Target: DUF3224 domain-containing protein, from an Acidobacteriota bacterium (possibly one domain of it): MASSGEYSFTRTGFTLTETSPGVLTHVTSFEGSATEFNAPLGSLSYSQPLSEGGASSGTCTWVAKTILEDGTVLADIAHGTFERIGMELRVRIKLNHDLSDGRKLRTEGILNHADGSWTGTYVEVS

Starting design, an 89-residue minibinder: SEMVEELRNAEDPAAALEAFLEELMARNEGGLKQINAQFFPNGTVTLQVIFDPASKDPEGQRRVARLAEELAQAYEEAMARLRRRRRRQ

Predicted complex (target, then binder):
Amino acid sequence: MASSGEYSFTRTGFTLTETSPGVLTHVTSFEGSATEFNAPLGSLSYSQPLSEGGASSGTCTWVAKTILEDGTVLADIAHGTFERIGMELRVRIKLNHDLSDGRKLRTEGILNHADGSWTGTYVEVS
Amino acid sequence: SEMVEELRNAEDPAAALEAFLEELMARNEGGLKQINAQFFPNGTVTLQVIFDPASKDPEGQRRVARLAEELAQAYEEAMARLRRRRRRQ
Repeated sequence: MASSGEYSFTRTGFTLTETSPGVLTHVTSFEGSATEFNAPLGSLSYSQPLSEGGASSGTCTWVAKTILEDGTVLADIAHGTFERIGMELRVRIKLNHDLSDGRKLRTEGILNHADGSWTGTYVEVS
Repeated sequence: SEMVEELRNAEDPAAALEAFLEELMARNEGGLKQINAQFFPNGTVTLQVIFDPASKDPEGQRRVARLAEELAQAYEEAMARLRRRRRRQ
């Protein structure tokens, strides 16, 4: 039986950095909860040319840690895509995750810029 | 300034703020190297600007820092306006 659940994150801030000449890296920090995970903390990053305005779609990377109730720390590294939707008020984010306990997840969710909420679902895919 | 007025009236203040800060990074005034933003539940934001230490443009650095303060204030005002609108609905 495949595991599934929901997640709910809130944006806490971001960092804009010129990581190499002409390259802007955007890192957004989140905190929140998920069905099987306590207090996930993580960040979502992407890079773009400094000369452009905000990208409407692209690739992104998520990195996170969470602590389970038994004290086990899980690391979570994911890669995927973002796409601004509607009148660019919301962003659809799709990720493929590798957890440090060997599980692989697929997630899809919506980041709402107005309140910084990022909510969605996950399914274990192996 | 034009950025500040637009942010104050934005329908999505966080997205507008992000776009304006990306524009500041692209302008590179004062040797601007990094911007950190922290959002708080009460609808405020703090902004920290970090300049290339080799930069020799202290007037540009002061202008950027002043603009960042004004943008943080405009963000707060925009969020307060949107909260009042939500309570009426």

Every structure and every verdict on binding here is computed; no measured affinity supports them.

Step 1: Glu22 to asparagine

Glu22 sits on the binder's second helix. What happens with asparagine in place of Glu22?

Prediction: The swap ranks far lower than the starting design, which stays the best design so far. Glu22 lies against the target's Leu16 and Leu24. With asparagine, the model finds no pose it trusts, so there are no new contacts to read. A likely reason is that asparagine is shorter and offers less carbon to lay against two leucines.

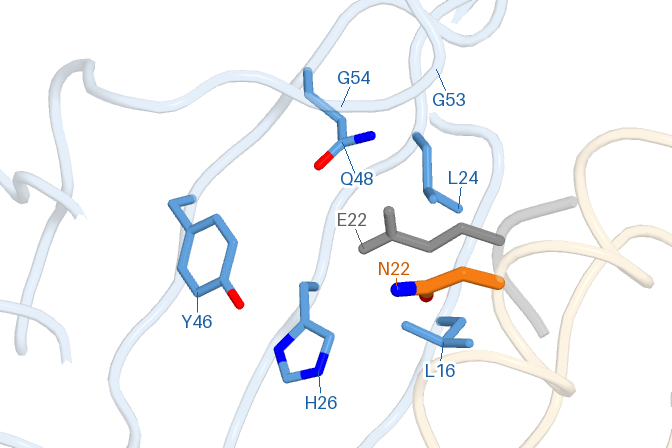
Asparagine (orange) in place of the binder's Glu22 (gray), near the target's Leu16, Leu24 and His26 (blue). Here and below, any dashes link polar atoms that lie close in one sampled model; the description keeps to bonds found in a majority of the models.

Step 2: Ala37 to glutamate

Ala37 is on the binder's first strand, which runs along the edge of the target. Can this position take glutamate in place of Ala37?

Prediction: Predicted affinity is much lower, and the starting design is kept. Ala37 pairs backbone to backbone with the target's Phe14, and its small side chain also rests on that ring. The glutamate version gives no reliable pose. Glutamate is both larger and charged, which probably suits a place beside a greasy aromatic ring poorly.

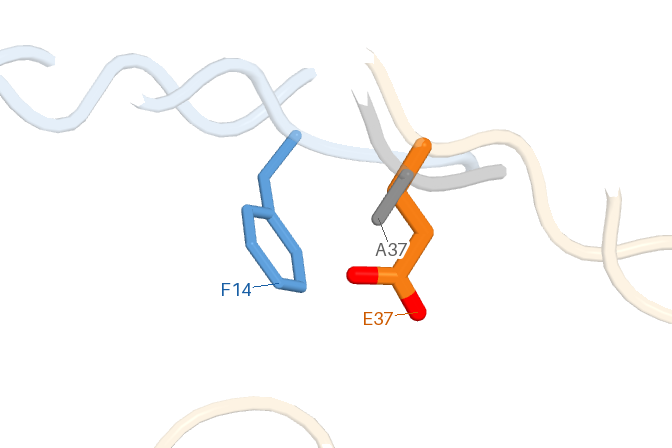
Glutamate in place of the binder's Ala37, beside the target's Phe14.

Step 3: Glu22 to leucine

Back on the second helix, the next swap is leucine in place of Glu22. Does a greasy side chain serve here?

Prediction: The model sees no real difference, so the swap is not carried forward. Leucine touches the same target residues as glutamate did, Leu16 and Leu24. This suggests that the charge of Glu22 matters little to the predicted binding, and that carbon surface against the two leucines may be what counts.

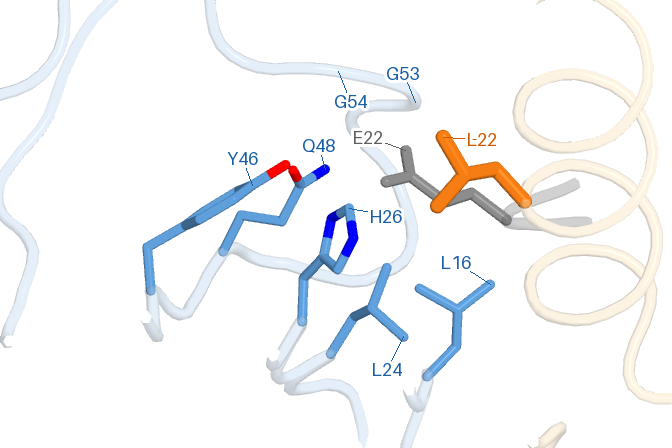
Leucine in place of the binder's Glu22, near the target's Leu16, Leu24 and His26.

Step 4: Met79 to phenylalanine

Met79 is on the binder's third helix. Does phenylalanine in place of Met79 change the picture?

Prediction: It ranks about level with the best design so far, which remains the starting design. Neither methionine nor phenylalanine makes a steady contact with the target. The swap trades one greasy side chain for another away from the interface, so a flat result is unsurprising.

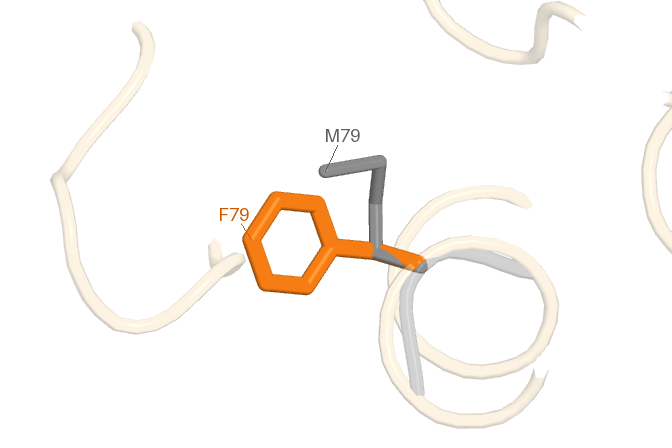
Phenylalanine in place of the binder's Met79, with the old binder laid onto the new pose and no target residue close enough to be drawn.

Step 5: Glu22 to aspartate

Aspartate in place of Glu22 keeps the negative charge but shortens the side chain. Is the charge enough?

Prediction: This version is less likely to bind, by the model, and is dropped. The original contacts with the target's Leu16 and Leu24 cannot be confirmed, because no dependable pose emerges. Aspartate has the same charge as glutamate but less carbon, so lost reach and greasy surface are the likelier problem.

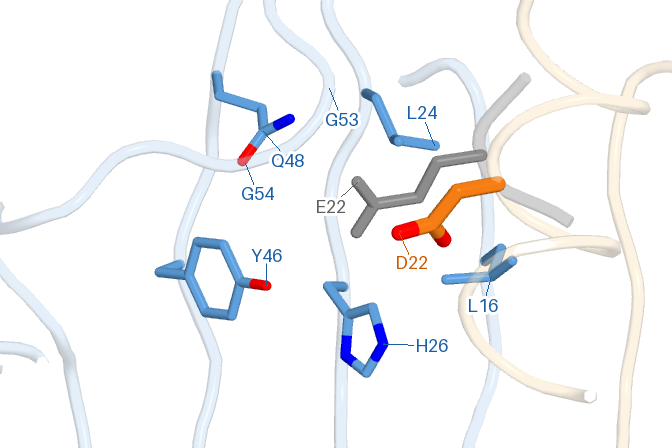
Aspartate in place of the binder's Glu22, near the target's Leu16, Leu24 and His26.

Step 6: Phe39 to aspartate

Phe39 lies toward the far end of the binder's first strand. What does aspartate in place of Phe39 do?

Prediction: The swap ranks lower, and the starting design still leads. Phe39 pairs through its backbone with the target's Thr12, while its ring covers Thr12, Gly13 and Phe14. With aspartate, the model no longer settles on a confident pose. A small charged group probably cannot replace the broad greasy surface of the ring.

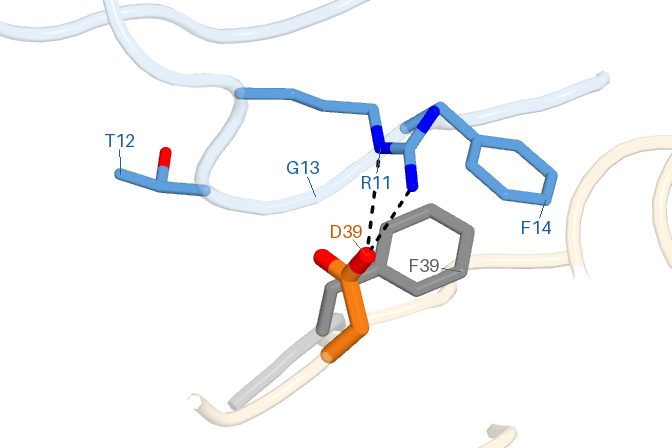
Aspartate in place of the binder's Phe39, near the target's Arg11, Thr12, Gly13 and Phe14.

Step 7: Glu18 to isoleucine

Glu18 is on the second helix, one turn before Glu22. Does isoleucine in place of Glu18 help or hurt?

Prediction: Neither, to any clear degree: predicted affinity is about unchanged, and Glu18 stays. Glutamate touches the target's Phe14 and His26 and hydrogen-bonds to His26. Isoleucine keeps only the Phe14 contact. Its greasy side chain suits that ring, which may offset the lost hydrogen bond.

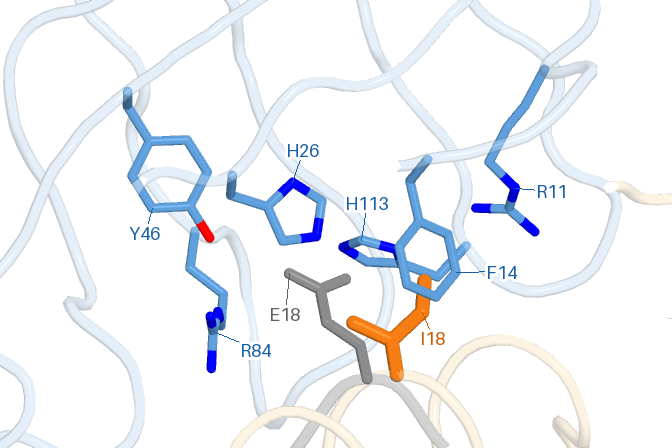
Isoleucine in place of the binder's Glu18, near the target's Phe14 and His26.

Step 8: Phe39 to glutamine

Glutamine in place of Phe39 is polar but uncharged, and longer than aspartate. Is that a better fit for the strand?

Prediction: Glutamine is less likely to bind than the best design so far, by the model, so Phe39 stays. The ring's cover over the target's Thr12, Gly13 and Phe14 is replaced by a version with no trustworthy pose. Since glutamine has no charge, polarity itself looks like a poor match for this spot.

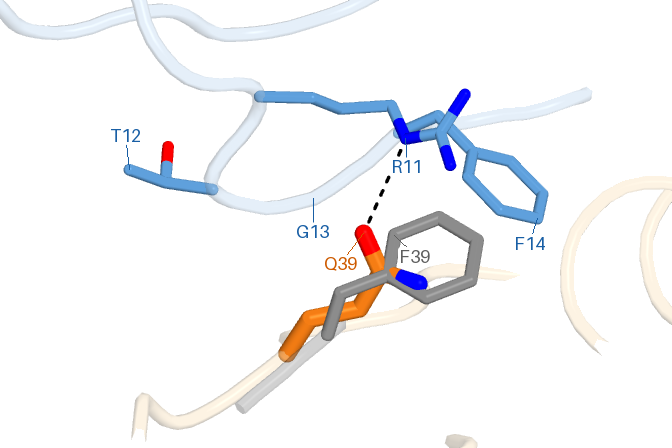
Glutamine in place of the binder's Phe39, near the target's Arg11, Thr12, Gly13 and Phe14.

Step 9: Leu21 to alanine

Leu21 is on the second helix, next to Glu22. What follows from alanine in place of Leu21, a cut in size?

Prediction: The swap ranks higher, and it is carried forward as the new best design so far. Both leucine and alanine touch the target's Phe14. Elsewhere, the binder's Glu22 now also reaches the target's His26, and Gln34 gains a hydrogen bond to Thr17. Perhaps the smaller side chain lets the helix and strand settle more closely on the target.

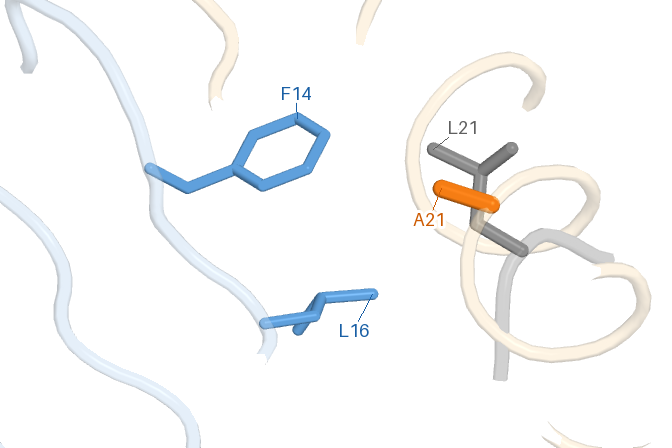
Alanine in place of the binder's Leu21, near the target's Phe14 and Leu16.

Step 10: Met79 to glutamate

The third helix returns, now with Ala21 in the background. What does glutamate in place of Met79 bring?

Prediction: Predicted affinity is higher, and Glu79 joins Ala21 in the best design so far. Yet position 79 has no steady target contact before or after. At the interface, the binder's Glu18 picks up contact with the target's His26 while Glu22 gives up its own. That exchange does not explain the gain, so the cause remains open.

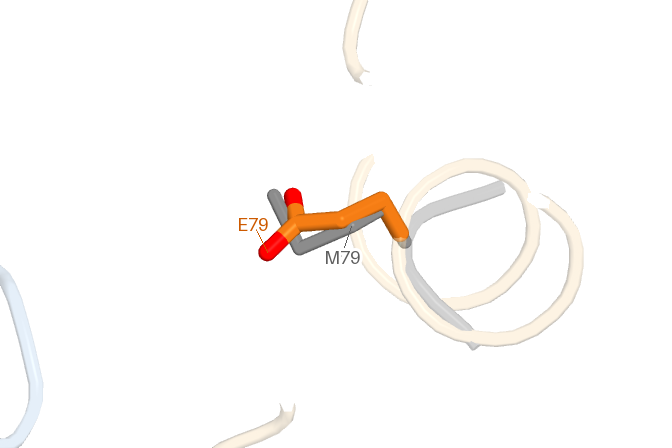
Glutamate in place of the binder's Met79, with no target residue close enough to be drawn.

Step 11: Ala21 to methionine

Methionine in place of Ala21 makes this helix position large again. Does the extra greasy surface pay off?

Prediction: It ranks far lower, so Ala21 is kept. Methionine still touches the target's Phe14, as alanine does. The losses are on the strand: the side chain of Gln38 no longer hydrogen-bonds to the backbone of the target's Thr12, and Phe39 no longer touches Thr12. Methionine's bulk may push the helix and strand slightly out of place.

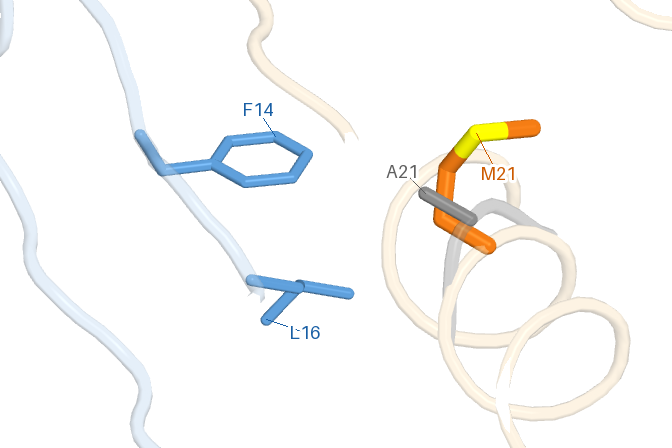
Methionine in place of the binder's Ala21, near the target's Phe14 and Leu16.

Step 12: Glu18 to histidine

Next comes histidine in place of Glu18. Can another polar side chain do glutamate's job?

Prediction: This one is less likely to bind, by the model, and Glu18 remains. Glutamate contacts the target's Phe14 and His26 and hydrogen-bonds to His26; histidine keeps only Phe14. Isoleucine lost the same contacts in an earlier background without a drop in rank, so the contacts alone do not account for this result.

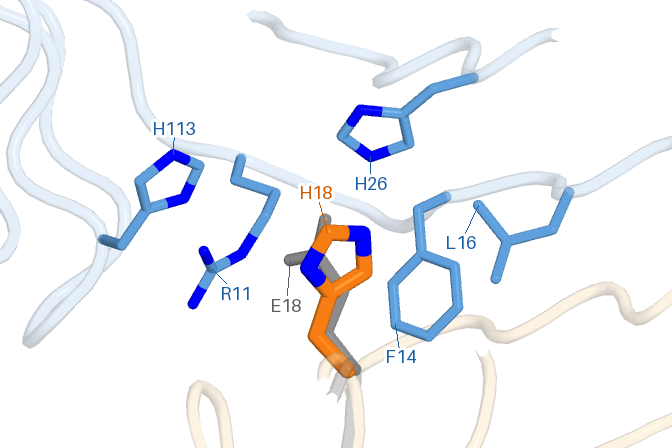
Histidine in place of the binder's Glu18, near the target's Phe14, Leu16 and His26.

Step 13: Asp12 to tyrosine

Asp12 sits in the loop just before the second helix. What does tyrosine in place of Asp12 do at this edge of the interface?

Prediction: The swap ranks higher and becomes part of the best design so far, alongside Ala21 and Glu79. In the preceding best pose, Asp12 touches the target's Ala114. Tyrosine keeps that contact and adds Leu89. Its large aromatic ring probably covers these greasy residues better than a small charged group can.

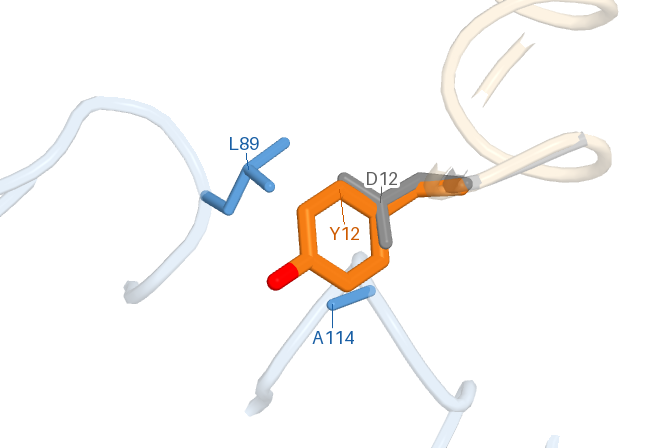
Tyrosine in place of the binder's Asp12, near the target's Leu89 and Ala114.

Step 14: Glu18 to leucine

Leucine in place of Glu18 tests a greasy side chain here once more. Does the new background change the answer?

Prediction: The result is a near tie, and Glu18 is retained. In the current pose, Glu18 touches only the target's Phe14. Leucine holds that contact and adds Leu16. Greasy contact suits both target residues, but here the addition brings no predicted advantage.

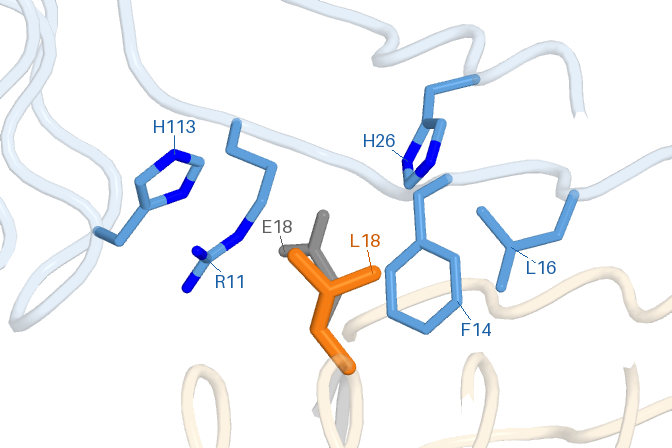
Leucine in place of the binder's Glu18, near the target's Phe14, Leu16 and His26.

Step 15: Phe39 to leucine

Leucine in place of Phe39 is greasy but not aromatic. Does this strand position need a ring?

Prediction: Apparently not, since predicted affinity is about the same, though Phe39 is kept. Leucine retains the backbone pairing with the target's Thr12 but touches only Gly13 with its side chain, giving up Thr12 and Phe14. The binder's own Leu17 now reaches Phe14, which may make up for part of the loss.

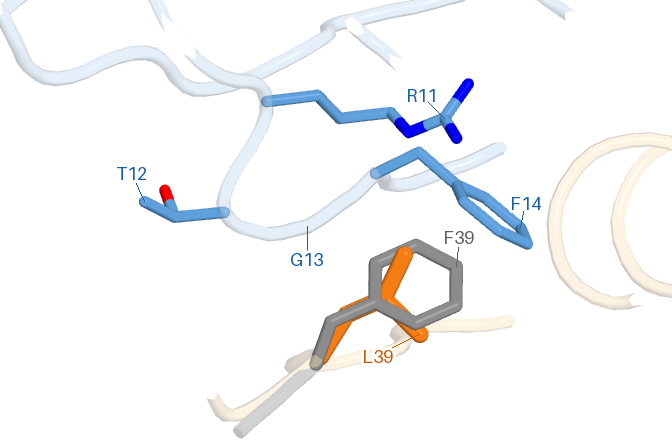
Leucine in place of the binder's Phe39, near the target's Arg11, Thr12, Gly13 and Phe14.

Step 16: Glu18 to aspartate

Aspartate in place of Glu18 keeps the charge on a shorter side chain. Does the length matter here?

Prediction: Not noticeably: the swap ranks level with the best design so far, and Glu18 stays. Where Glu18 touches only the target's Phe14, aspartate touches Phe14 and His26 and hydrogen-bonds to His26. An acid can plausibly pair with a histidine, but this bond seems to add little to the predicted binding.

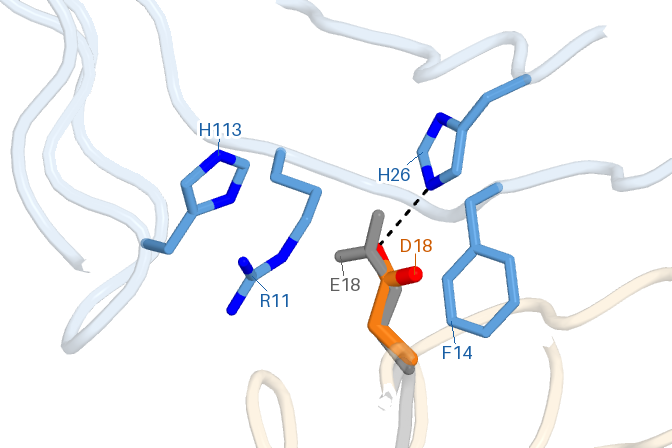
Aspartate in place of the binder's Glu18, near the target's Phe14 and His26.

The best design overall

The best design overall is the one reached at step 13: the starting design with Tyr12, Ala21 and Glu79. It ranks far higher than the start, and its predicted interface is confident.

Final design: SEMVEELRNAEYPAAALEAFAEELMARNEGGLKQINAQFFPNGTVTLQVIFDPASKDPEGQRRVARLAEELAQAYEEAEARLRRRRRRQ

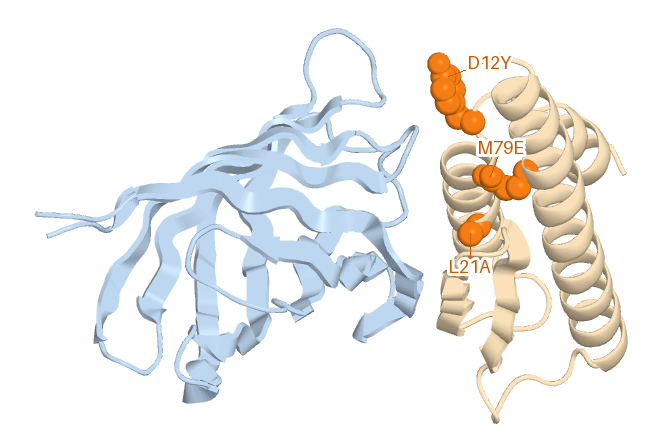
The whole final complex, with the target in pale blue, the binder in pale orange, and the side chains that differ from the start as orange spheres.

What this target favors in a binder

The predictions favor a binder strand laid along the target's stretch from Thr12 to Glu18. Ile35, Ala37 and Phe39 pair with it through their backbones, as does Lys33, whose positive side chain also bonds to the backbone of the target's Glu18. Polar side chains at Gln34, Asn36 and Gln38 add hydrogen bonds, though none of these was swapped directly.

Position 37 favors a small side chain; the one alternative tried, glutamate, fares badly. Position 39 favors a greasy one: phenylalanine and leucine rank alike, while aspartate and glutamine fall behind.

On the second helix, position 22 needs enough carbon to cover Leu16 and Leu24. Glutamate and leucine manage it; asparagine and aspartate do not. Position 21, against Phe14, favors alanine over leucine, and methionine is best avoided. Position 18 is forgiving, accepting acids and greasy residues alike, with histidine the exception. A bond to His26 there looks optional.

In the loop, tyrosine at position 12 is favored over aspartate, probably for its cover over Leu89 and Ala114. Away from the interface, glutamate at position 79 is favored over methionine, for reasons the contacts do not show.